# Side-chain changes in a minibinder designed against a pyridoxamine 5'-phosphate oxidase N-terminal domain-containing protein

The target was a pyridoxamine 5'-phosphate oxidase N-terminal domain-containing protein.

Target sequence: MSKELIEKAEYLIQQNTVHSGPEGSYPYCVLALIDKDGVPTASTITPAKSHGIQWISFCTGFGSTKAKRILNNSNASVCFNTGGTYNITLKGWIEVSTNPEIKQEMWYSGMGNHFSGPDDPGYCTLIFHTTKYNLWIDCEEAVGDLDIVQSNDSPAQAR

Starting binder sequence: SAEDLLEALNNLDFDVDDDDDDDSAADRKLAGRYKQLIIRYLYDDEDEDAAGGKPTAINRAQAELILQGMRDSGMSPKQVAAFERLLRRYPAQ

Modelled complex:
């Protein structure tokens, strides 16, 4: 398996998060979820943090449509394609967390437009966990399964 | 049913009265906030801003998340238990 291509993907994802991306950037990815009718939905969303390609976090509303979809069907995928010169598709599962330590860790200033602070009950976090990847970077492809045992640094484990 | 849960929620009163101490007032305010959040779960809405329509039942996963959020926000065990009894009374069909 191409370890070099995975490392490139880790860097590209990290650059597309609020906490680790360039100052003044507007990080985003596409998050795909299954709605109540079994239909795939896709929308842009701002990643808060990432750890390698193992997990990606997001901030959202506690009663949001995204939270409802996840509680009904946790299957999900994420696509990074900022700038149009690569494509990173991650498949896996996603969870909703109300853990106050995770909420504090993922919080960023833009969330203040919607919530009073990281302890606001209306704010929660989403944690996407990768199980399979399909990378297209520098005219190369890498496809494979992710070894979950190597993801010891998961925010969900902090609960 | 979802309509019965909505009616039961609307009958709850979490207004802070003048005799509440600071801890009771904070707990009642938090409970009122969660009443509003639960109502959002009752309405099936494909966008986050839509309102109206017929309420839908809260499933077990949603109920468990709501109760965990209450605990994580510091709601008193008494109030969490009251909400748990209410949510278990009107499960998803």
């Amino acid at each position: 398996m191409s370890k070099e291509l995975i490392e490139k993907a880790e860097y590209l994802i990290q650059q597309n998060t609020v906490h680790s991306g360039p100052e003044g950037s507007y990080p985003y990815c596409v998050l795909a979820l299954i709605d109540k009718d079994g239909v795939p939905t896709a929308s842009t969303i701002t990643p808060a943090k990432s750890h390698g390609i193992q997990w990606i976090s997001f901030c959202t509303g506690f009663g949001s449509t995204k939270a409802k979809r996840i509680l009904n069907n946790s299957n999900a995928s994420v696509c990074f394609n900022t700038g149009g010169t690569y494509n990173i598709t991650l498949k896996g599962w996603i969870e909703v967390s109300t853990n106050p330590e995770i909420k504090q860790e993922m919080w960023y200033s833009g969330m203040g437009n919607h919530f009073s602070g990281p302890d606001d009950p209306g704010y929660c976090t989403l944690i996407f966990h990768t199980t399979k990847y399909n990378l297209w970077i520098d005219c190369e492809e890498a496809v494979g399964d992710l070894d979950i045992v190597q993801s010891n640094d998961s925010p969900a484990q902090a609960r | 049913s979802a309509e019965d849960l909505l009616e039961a929620l609307n009958n709850l009163d979490f207004d802070v009265d003048d005799d509440d101490d600071d801890d009771s007032a904070a707990d009642r305010k938090l409970a009122g906030r969660y009443k509003q959040l639960i109502i959002r779960y009752l309405y099936d809405d494909e966008d986050e801003d839509a309102a109206g329509g017929k309420p839908t039942a809260i499933n077990r996963a949603q109920a468990e998340l709501i109760l965990q959020g209450m605990r994580d926000s510091g709601m008193s065990p008494k109030q969490v238990a009251a909400f748990e009894r209410l949510l278990r009374r009107y499960p998803a069909q």

Every structure and every statement about binding here came from computational prediction, not from measurement.

## 1. p.Glu48Asp + p.Asn59Ser

Relative to the starting design, the first reference, p.Glu48Asp + p.Asn59Ser was computed to be highly unfavorable. Binder Glu48, in helix 3, had made no lasting contact, and loop residue Asn59 had only grazed target Asn72. The mutant could not be placed reliably on the target. Such sparse contacts did not explain the loss, and neither change could be singled out.

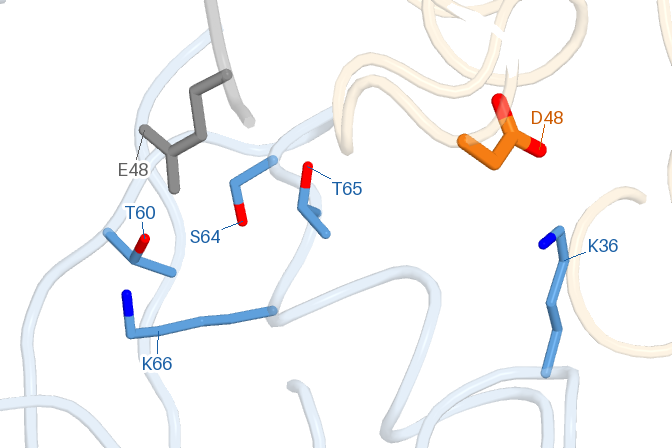
p.Glu48Asp laid onto the reference pose near target Lys36, Thr65 and Lys66, with the old side chain in gray, the new one in orange and target residues in blue. Dashes in these pictures mark polar contacts in a single prediction; some don't hold up in repeat predictions, and the text doesn't count them.

## 2. p.Tyr34His + p.Asp72Asn

With p.Tyr34His + p.Asp72Asn, the modelled interface deteriorated sharply. Binder Tyr34, in helix 2, had rested against target Phe62 and Pro121, while Asp72, in helix 4, had hydrogen-bonded to target Thr98 and lain against it and Pro100. No credible binding mode remained. Either the smaller, more polar ring or the loss of the acidic group could have been responsible.

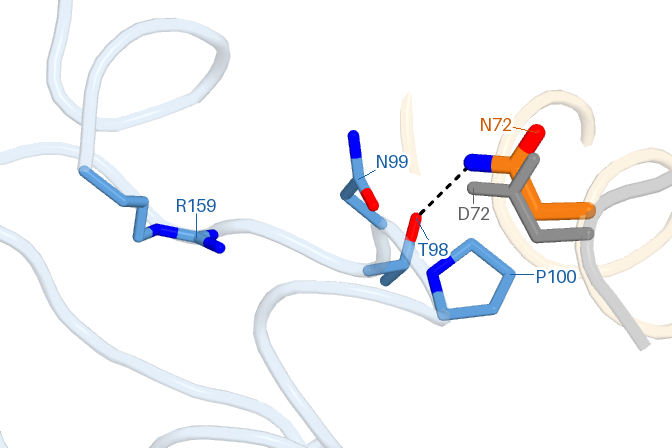
p.Asp72Asn beside target Thr98, Asn99 and Pro100.

## 3. p.Asp21Pro

Predicted binding was reduced by p.Asp21Pro. Binder Asp21 lay in a loop with no persistent target contact, yet the mutant's placement became uncertain. Proline restricts the backbone and may have disturbed the loop, but the contacts offered no explanation.

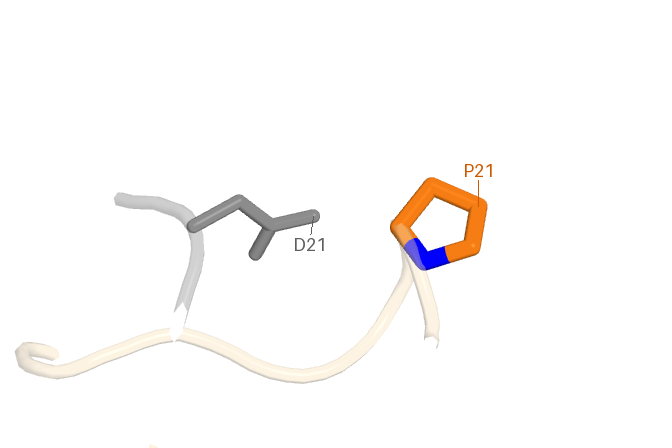
p.Asp21Pro laid onto the reference pose, with no target residue near enough to be drawn.

## 4. p.Arg40Glu

The p.Arg40Glu mutant was expected to be a stronger binder and became the reference. Binder Arg40, in helix 2, had formed a backbone hydrogen bond with target Lys68, which Glu40 merely brushed. Also lost were the packing of binder Tyr41 against target Leu71, the backbone hydrogen bond between binder Tyr43 and Lys68, and the salt bridge from binder Asp44 to target Lys36. The contacts thus did not account for the gain, although removing a positive charge near Lys68 may have eased repulsion.

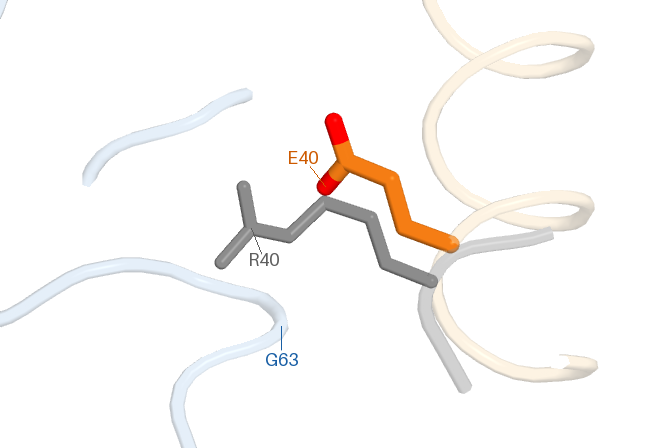
p.Arg40Glu beside target Gly63.

## 5. p.Leu30Phe

The change p.Leu30Phe was predicted to diminish binding greatly. Binder Leu30, in helix 2, had just reached target Pro121, whereas Phe30 packed against it. Binder Lys29 gained a salt bridge to target Asp119, and binder Leu65 replaced Asp72 in packing against target Thr98. The larger ring may have shifted how the binder sat, so that added local contact brought no overall benefit.

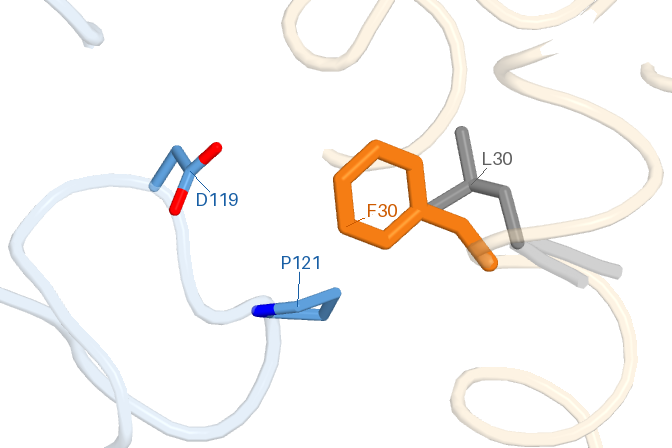
p.Leu30Phe beside target Asp119 and Pro121.

## 6. p.Asp72Gln

On its own, p.Asp72Gln was computed to be strongly unfavorable. Binder Asp72 had lain against target Thr98 and Pro100 and hydrogen-bonded to the threonine; with Gln72, no dependable pose was found. Both mutants bearing a neutral amide here had fared poorly, suggesting that the site suited a short carboxylate, a good hydrogen-bond acceptor.

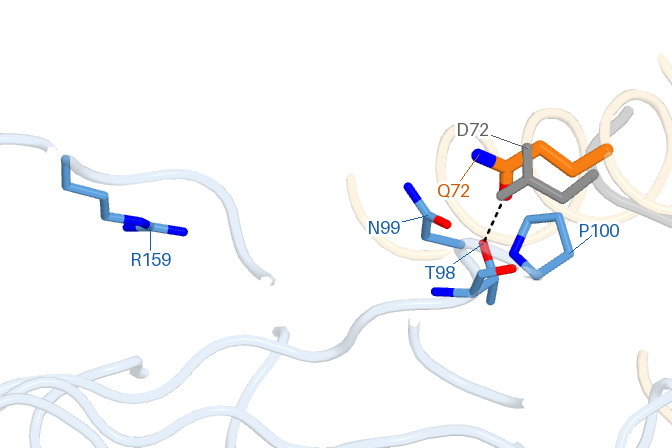
p.Asp72Gln beside target Thr98, Asn99 and Pro100.

## 7. p.Tyr90Val

Predicted binding fell steeply with p.Tyr90Val. Neither residue at this loop position near the binder's C-terminus made lasting contact with the target, and binder Asp44 even gained a backbone hydrogen bond with target Lys68. The contacts left the result unexplained; the aromatic ring may have supported the binder's own fold.

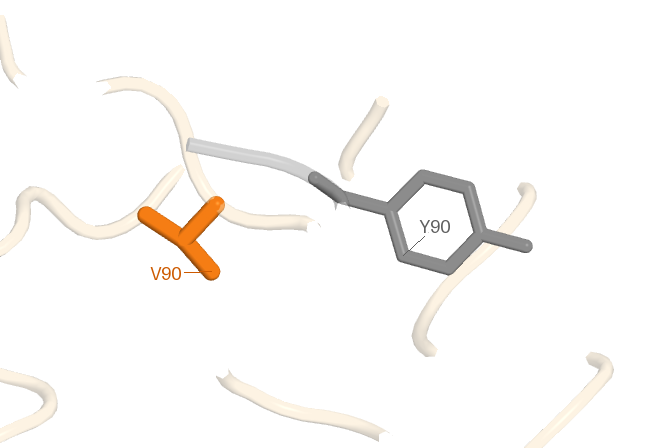
p.Tyr90Val, with no target residue close enough to appear.

## 8. p.Asn59Gln + p.Gln62Trp

The p.Asn59Gln + p.Gln62Trp mutant was expected to be a much weaker binder. In the reference, binder Asn59 had no stable contact, and Gln62, in helix 4, only skimmed target Lys68 and Leu71. The mutant's position on the target was unresolved. A bulky indole may have crowded this edge of the interface, but its effect could not be separated from that of Gln59.

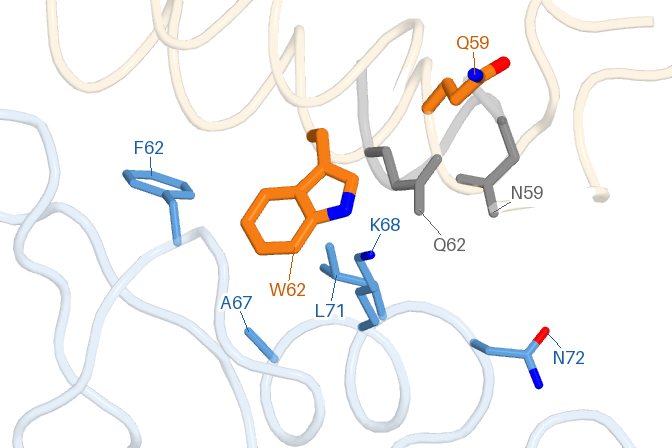
p.Gln62Trp and p.Asn59Gln near target Phe62, Lys68, Leu71 and Asn72.

## 9. p.Glu46Arg

The modelled interface deteriorated with p.Glu46Arg. Binder loop residue Glu46 had packed against target Thr65 and formed a salt bridge with target Arg69. Arg46 kept the packing but lost the salt bridge. Replacing a complementary charge with a like one was the probable cause.

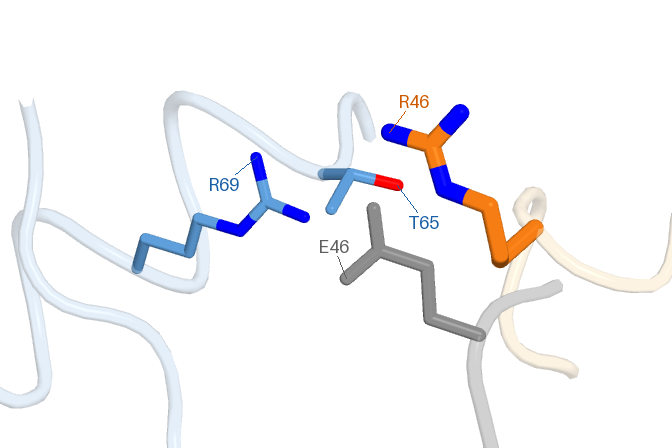
p.Glu46Arg near target Thr65 and Arg69, with the reference binder laid onto the mutant's pose.

## 10. p.Ala61Leu

The change p.Ala61Leu was predicted to diminish binding severely. Binder Ala61, in helix 4, had sat against target Leu71, and the leucine mutant had no trustworthy pose. Although a larger hydrophobic group might seem a natural partner for Leu71, its branched shape may have fitted poorly.

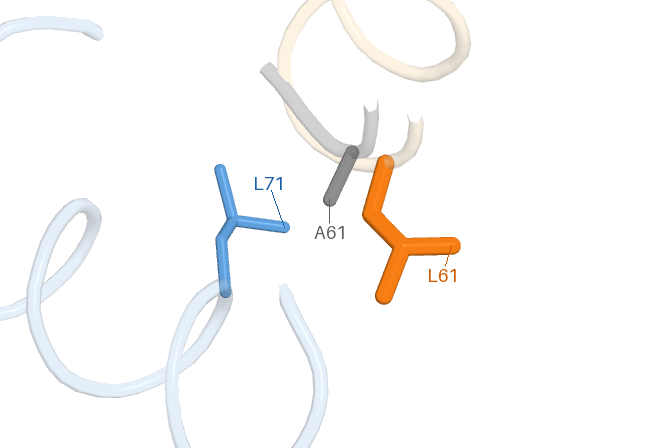
p.Ala61Leu beside target Leu71.

## 11. p.Gln62Glu

Predicted binding was reduced with p.Gln62Glu. Binder Gln62 had lightly touched target Lys68 and Leu71, whereas Glu62 packed against Leu71 and formed no salt bridge with the lysine. An unpaired charge against a hydrophobic side chain may have been costly to desolvate.

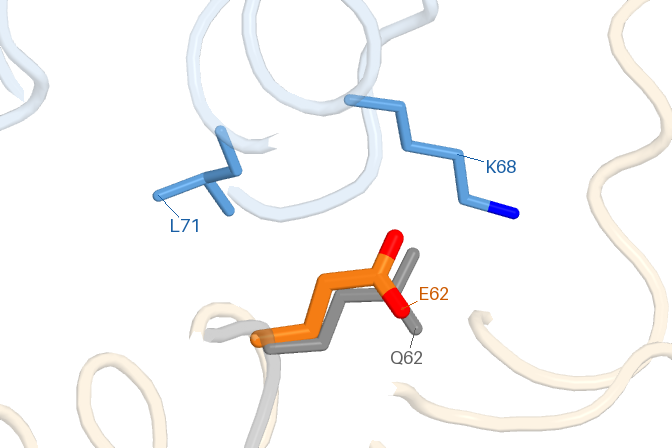
p.Gln62Glu beside target Lys68 and Leu71.

## 12. p.Gly69Ala

Small as it was, p.Gly69Ala was computed to be very unfavorable. Binder Gly69, in helix 4, had made only glancing contact with target Thr98; Ala69 pressed against both Thr98 and target Phe62. The helix probably approached so closely here that even a methyl group hindered its seating.

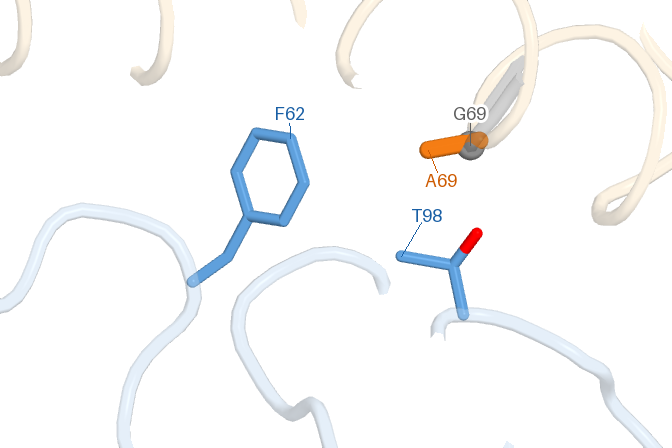
p.Gly69Ala beside target Phe62 and Thr98.

## 13. p.Leu65Phe

The modelled interface improved with p.Leu65Phe, and this mutant, which retained Glu40, became the reference. Binder Leu65, in helix 4, had packed against target Phe62, Leu71 and Val96. Phe65 kept these partners and also reached target Thr98 and Cys124. The aromatic ring appeared to fill this largely hydrophobic pocket more completely.

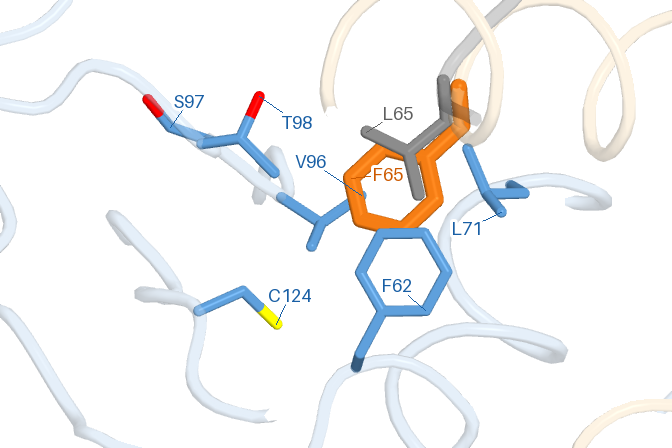
p.Leu65Phe among target Phe62, Leu71, Val96, Thr98 and Cys124.

## 14. p.Glu40Met + p.Thr56Val

Together, p.Glu40Met + p.Thr56Val were predicted to boost binding, and both were carried into the new reference. Binder Glu40 no longer had any lasting contact, whereas Met40 lay against target Gly63 and regained the backbone hydrogen bond with target Lys68. A flexible, nonpolar side chain can cover exposed backbone at a glycine without bringing positive charge toward the lysine. Binder loop position 56 made no steady contact as threonine or valine. Met40 was therefore the more visible candidate for the gain, but neither change was tested alone.

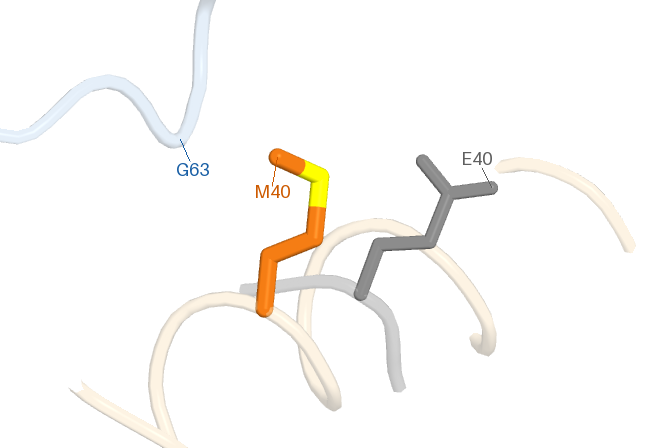
p.Glu40Met beside target Gly63.

## 15. p.Tyr41Asn

The p.Tyr41Asn mutant was expected to be a weaker binder. Binder Tyr41, in helix 2, had hydrogen-bonded to the backbone of target Phe62 and packed against target Phe62, Gly63, Lys68 and Leu71. Asn41 made only a backbone hydrogen bond with Lys68, and the neighboring Met40 lost its hold on Gly63 and Lys68. Asparagine was presumably too short and polar to replace a ring that supplied both packing surface and a hydroxyl.

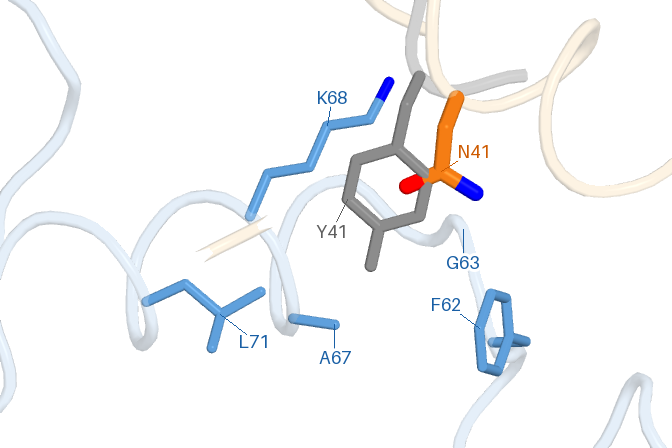
p.Tyr41Asn among target Phe62, Gly63, Lys68 and Leu71.

## 16. p.Arg33Asp

Predicted binding was essentially unchanged by p.Arg33Asp, and the reference was kept. Binder Arg33, in helix 2, had formed a salt bridge with target Asp120 and packed against target Pro121; Asp33 only grazed the proline. The ion pair seemed to contribute little, perhaps because solvent screened it.

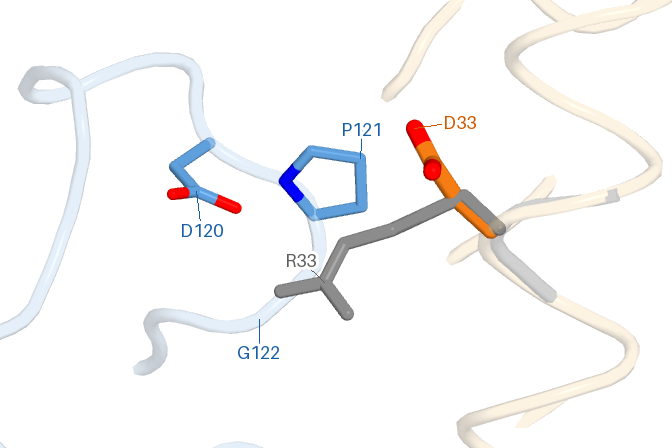
p.Arg33Asp beside target Asp120, Pro121 and Gly122.

## 17. p.Ala61Val + p.Gln62Asp

With p.Ala61Val + p.Gln62Asp, the modelled interface deteriorated markedly. Binder Val61 packed against target Leu71, which Ala61 had only brushed in this reference. Binder Asp62 kept the faint contact of Gln62 with Leu71 but not that with target Lys68, and binder Phe65 lost contact with target Cys124. Valine may have nudged helix 4 away from the pocket, and both new residues are poorer helix formers than those they replaced. Their separate effects were unknown.

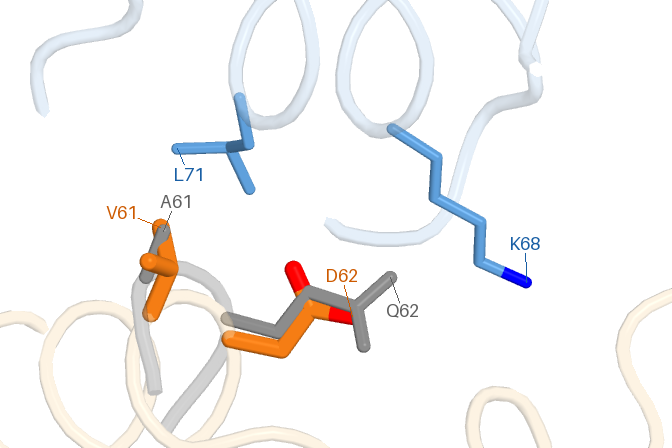
p.Gln62Asp and p.Ala61Val beside target Lys68 and Leu71.

## 18. p.Ala61Lys

The change p.Ala61Lys was computed to be about neutral and was not adopted. Binder Lys61 lightly touched target Leu71, as Ala61 had, and also target Asn72. Size alone thus did not explain the earlier results at this position. Unlike branched leucine or valine, the flexible lysine could probably turn toward solvent.

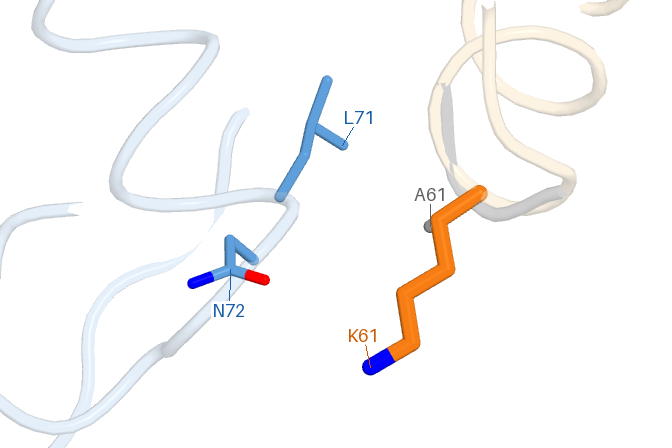
p.Ala61Lys beside target Leu71 and Asn72.

## Final design and target preferences

The best design was mutant 14, which differed from the start by p.Arg40Met + p.Thr56Val + p.Leu65Phe. It was expected to be a much stronger binder than the starting design, and its interface was modelled with confidence.

Final binder sequence: SAEDLLEALNNLDFDVDDDDDDDSAADRKLAGRYKQLIIMYLYDDEDEDAAGGKPVAINRAQAEFILQGMRDSGMSPKQVAAFERLLRRYPAQ

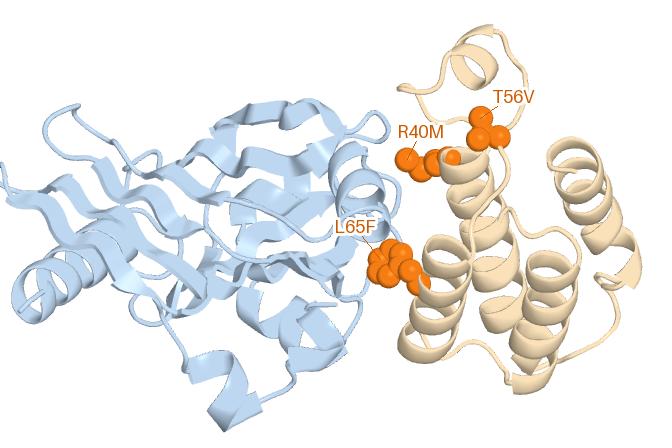
The final complex, with the target in pale blue, the binder in pale orange and side chains that differ from the start as orange spheres.

The predictions favored a hydrophobic interface built around target Phe62 by binder helices 2 and 4. Phenylalanine was preferred to leucine at binder position 65, in the pocket formed by target Phe62, Leu71, Val96, Thr98 and Cys124. Tyrosine suited position 41, where it combined packing with a hydrogen bond to the target backbone. Binder Tyr34, Leu37 and Ile66 also covered Phe62, although none was changed on its own. At position 40, near target Gly63 and Lys68, glutamate was preferred to arginine, and methionine, accompanied by Val56, fared better still.

Around this core, the predictions favored aspartate at binder position 72, against target Thr98, and glutamate at position 46, opposite target Arg69. They also favored keeping binder Gly69 and Gln62, with alanine or lysine at position 61. The salt bridge from binder Arg33 appeared dispensable.

The predictions argued against added bulk at binder positions 30 and 69, branched hydrophobic residues at 61, an acidic residue at 62, a positive charge at 46, and a small polar residue at 41. They also disfavored proline at 21 and valine at 90, so positions away from the interface could not be assumed free to vary.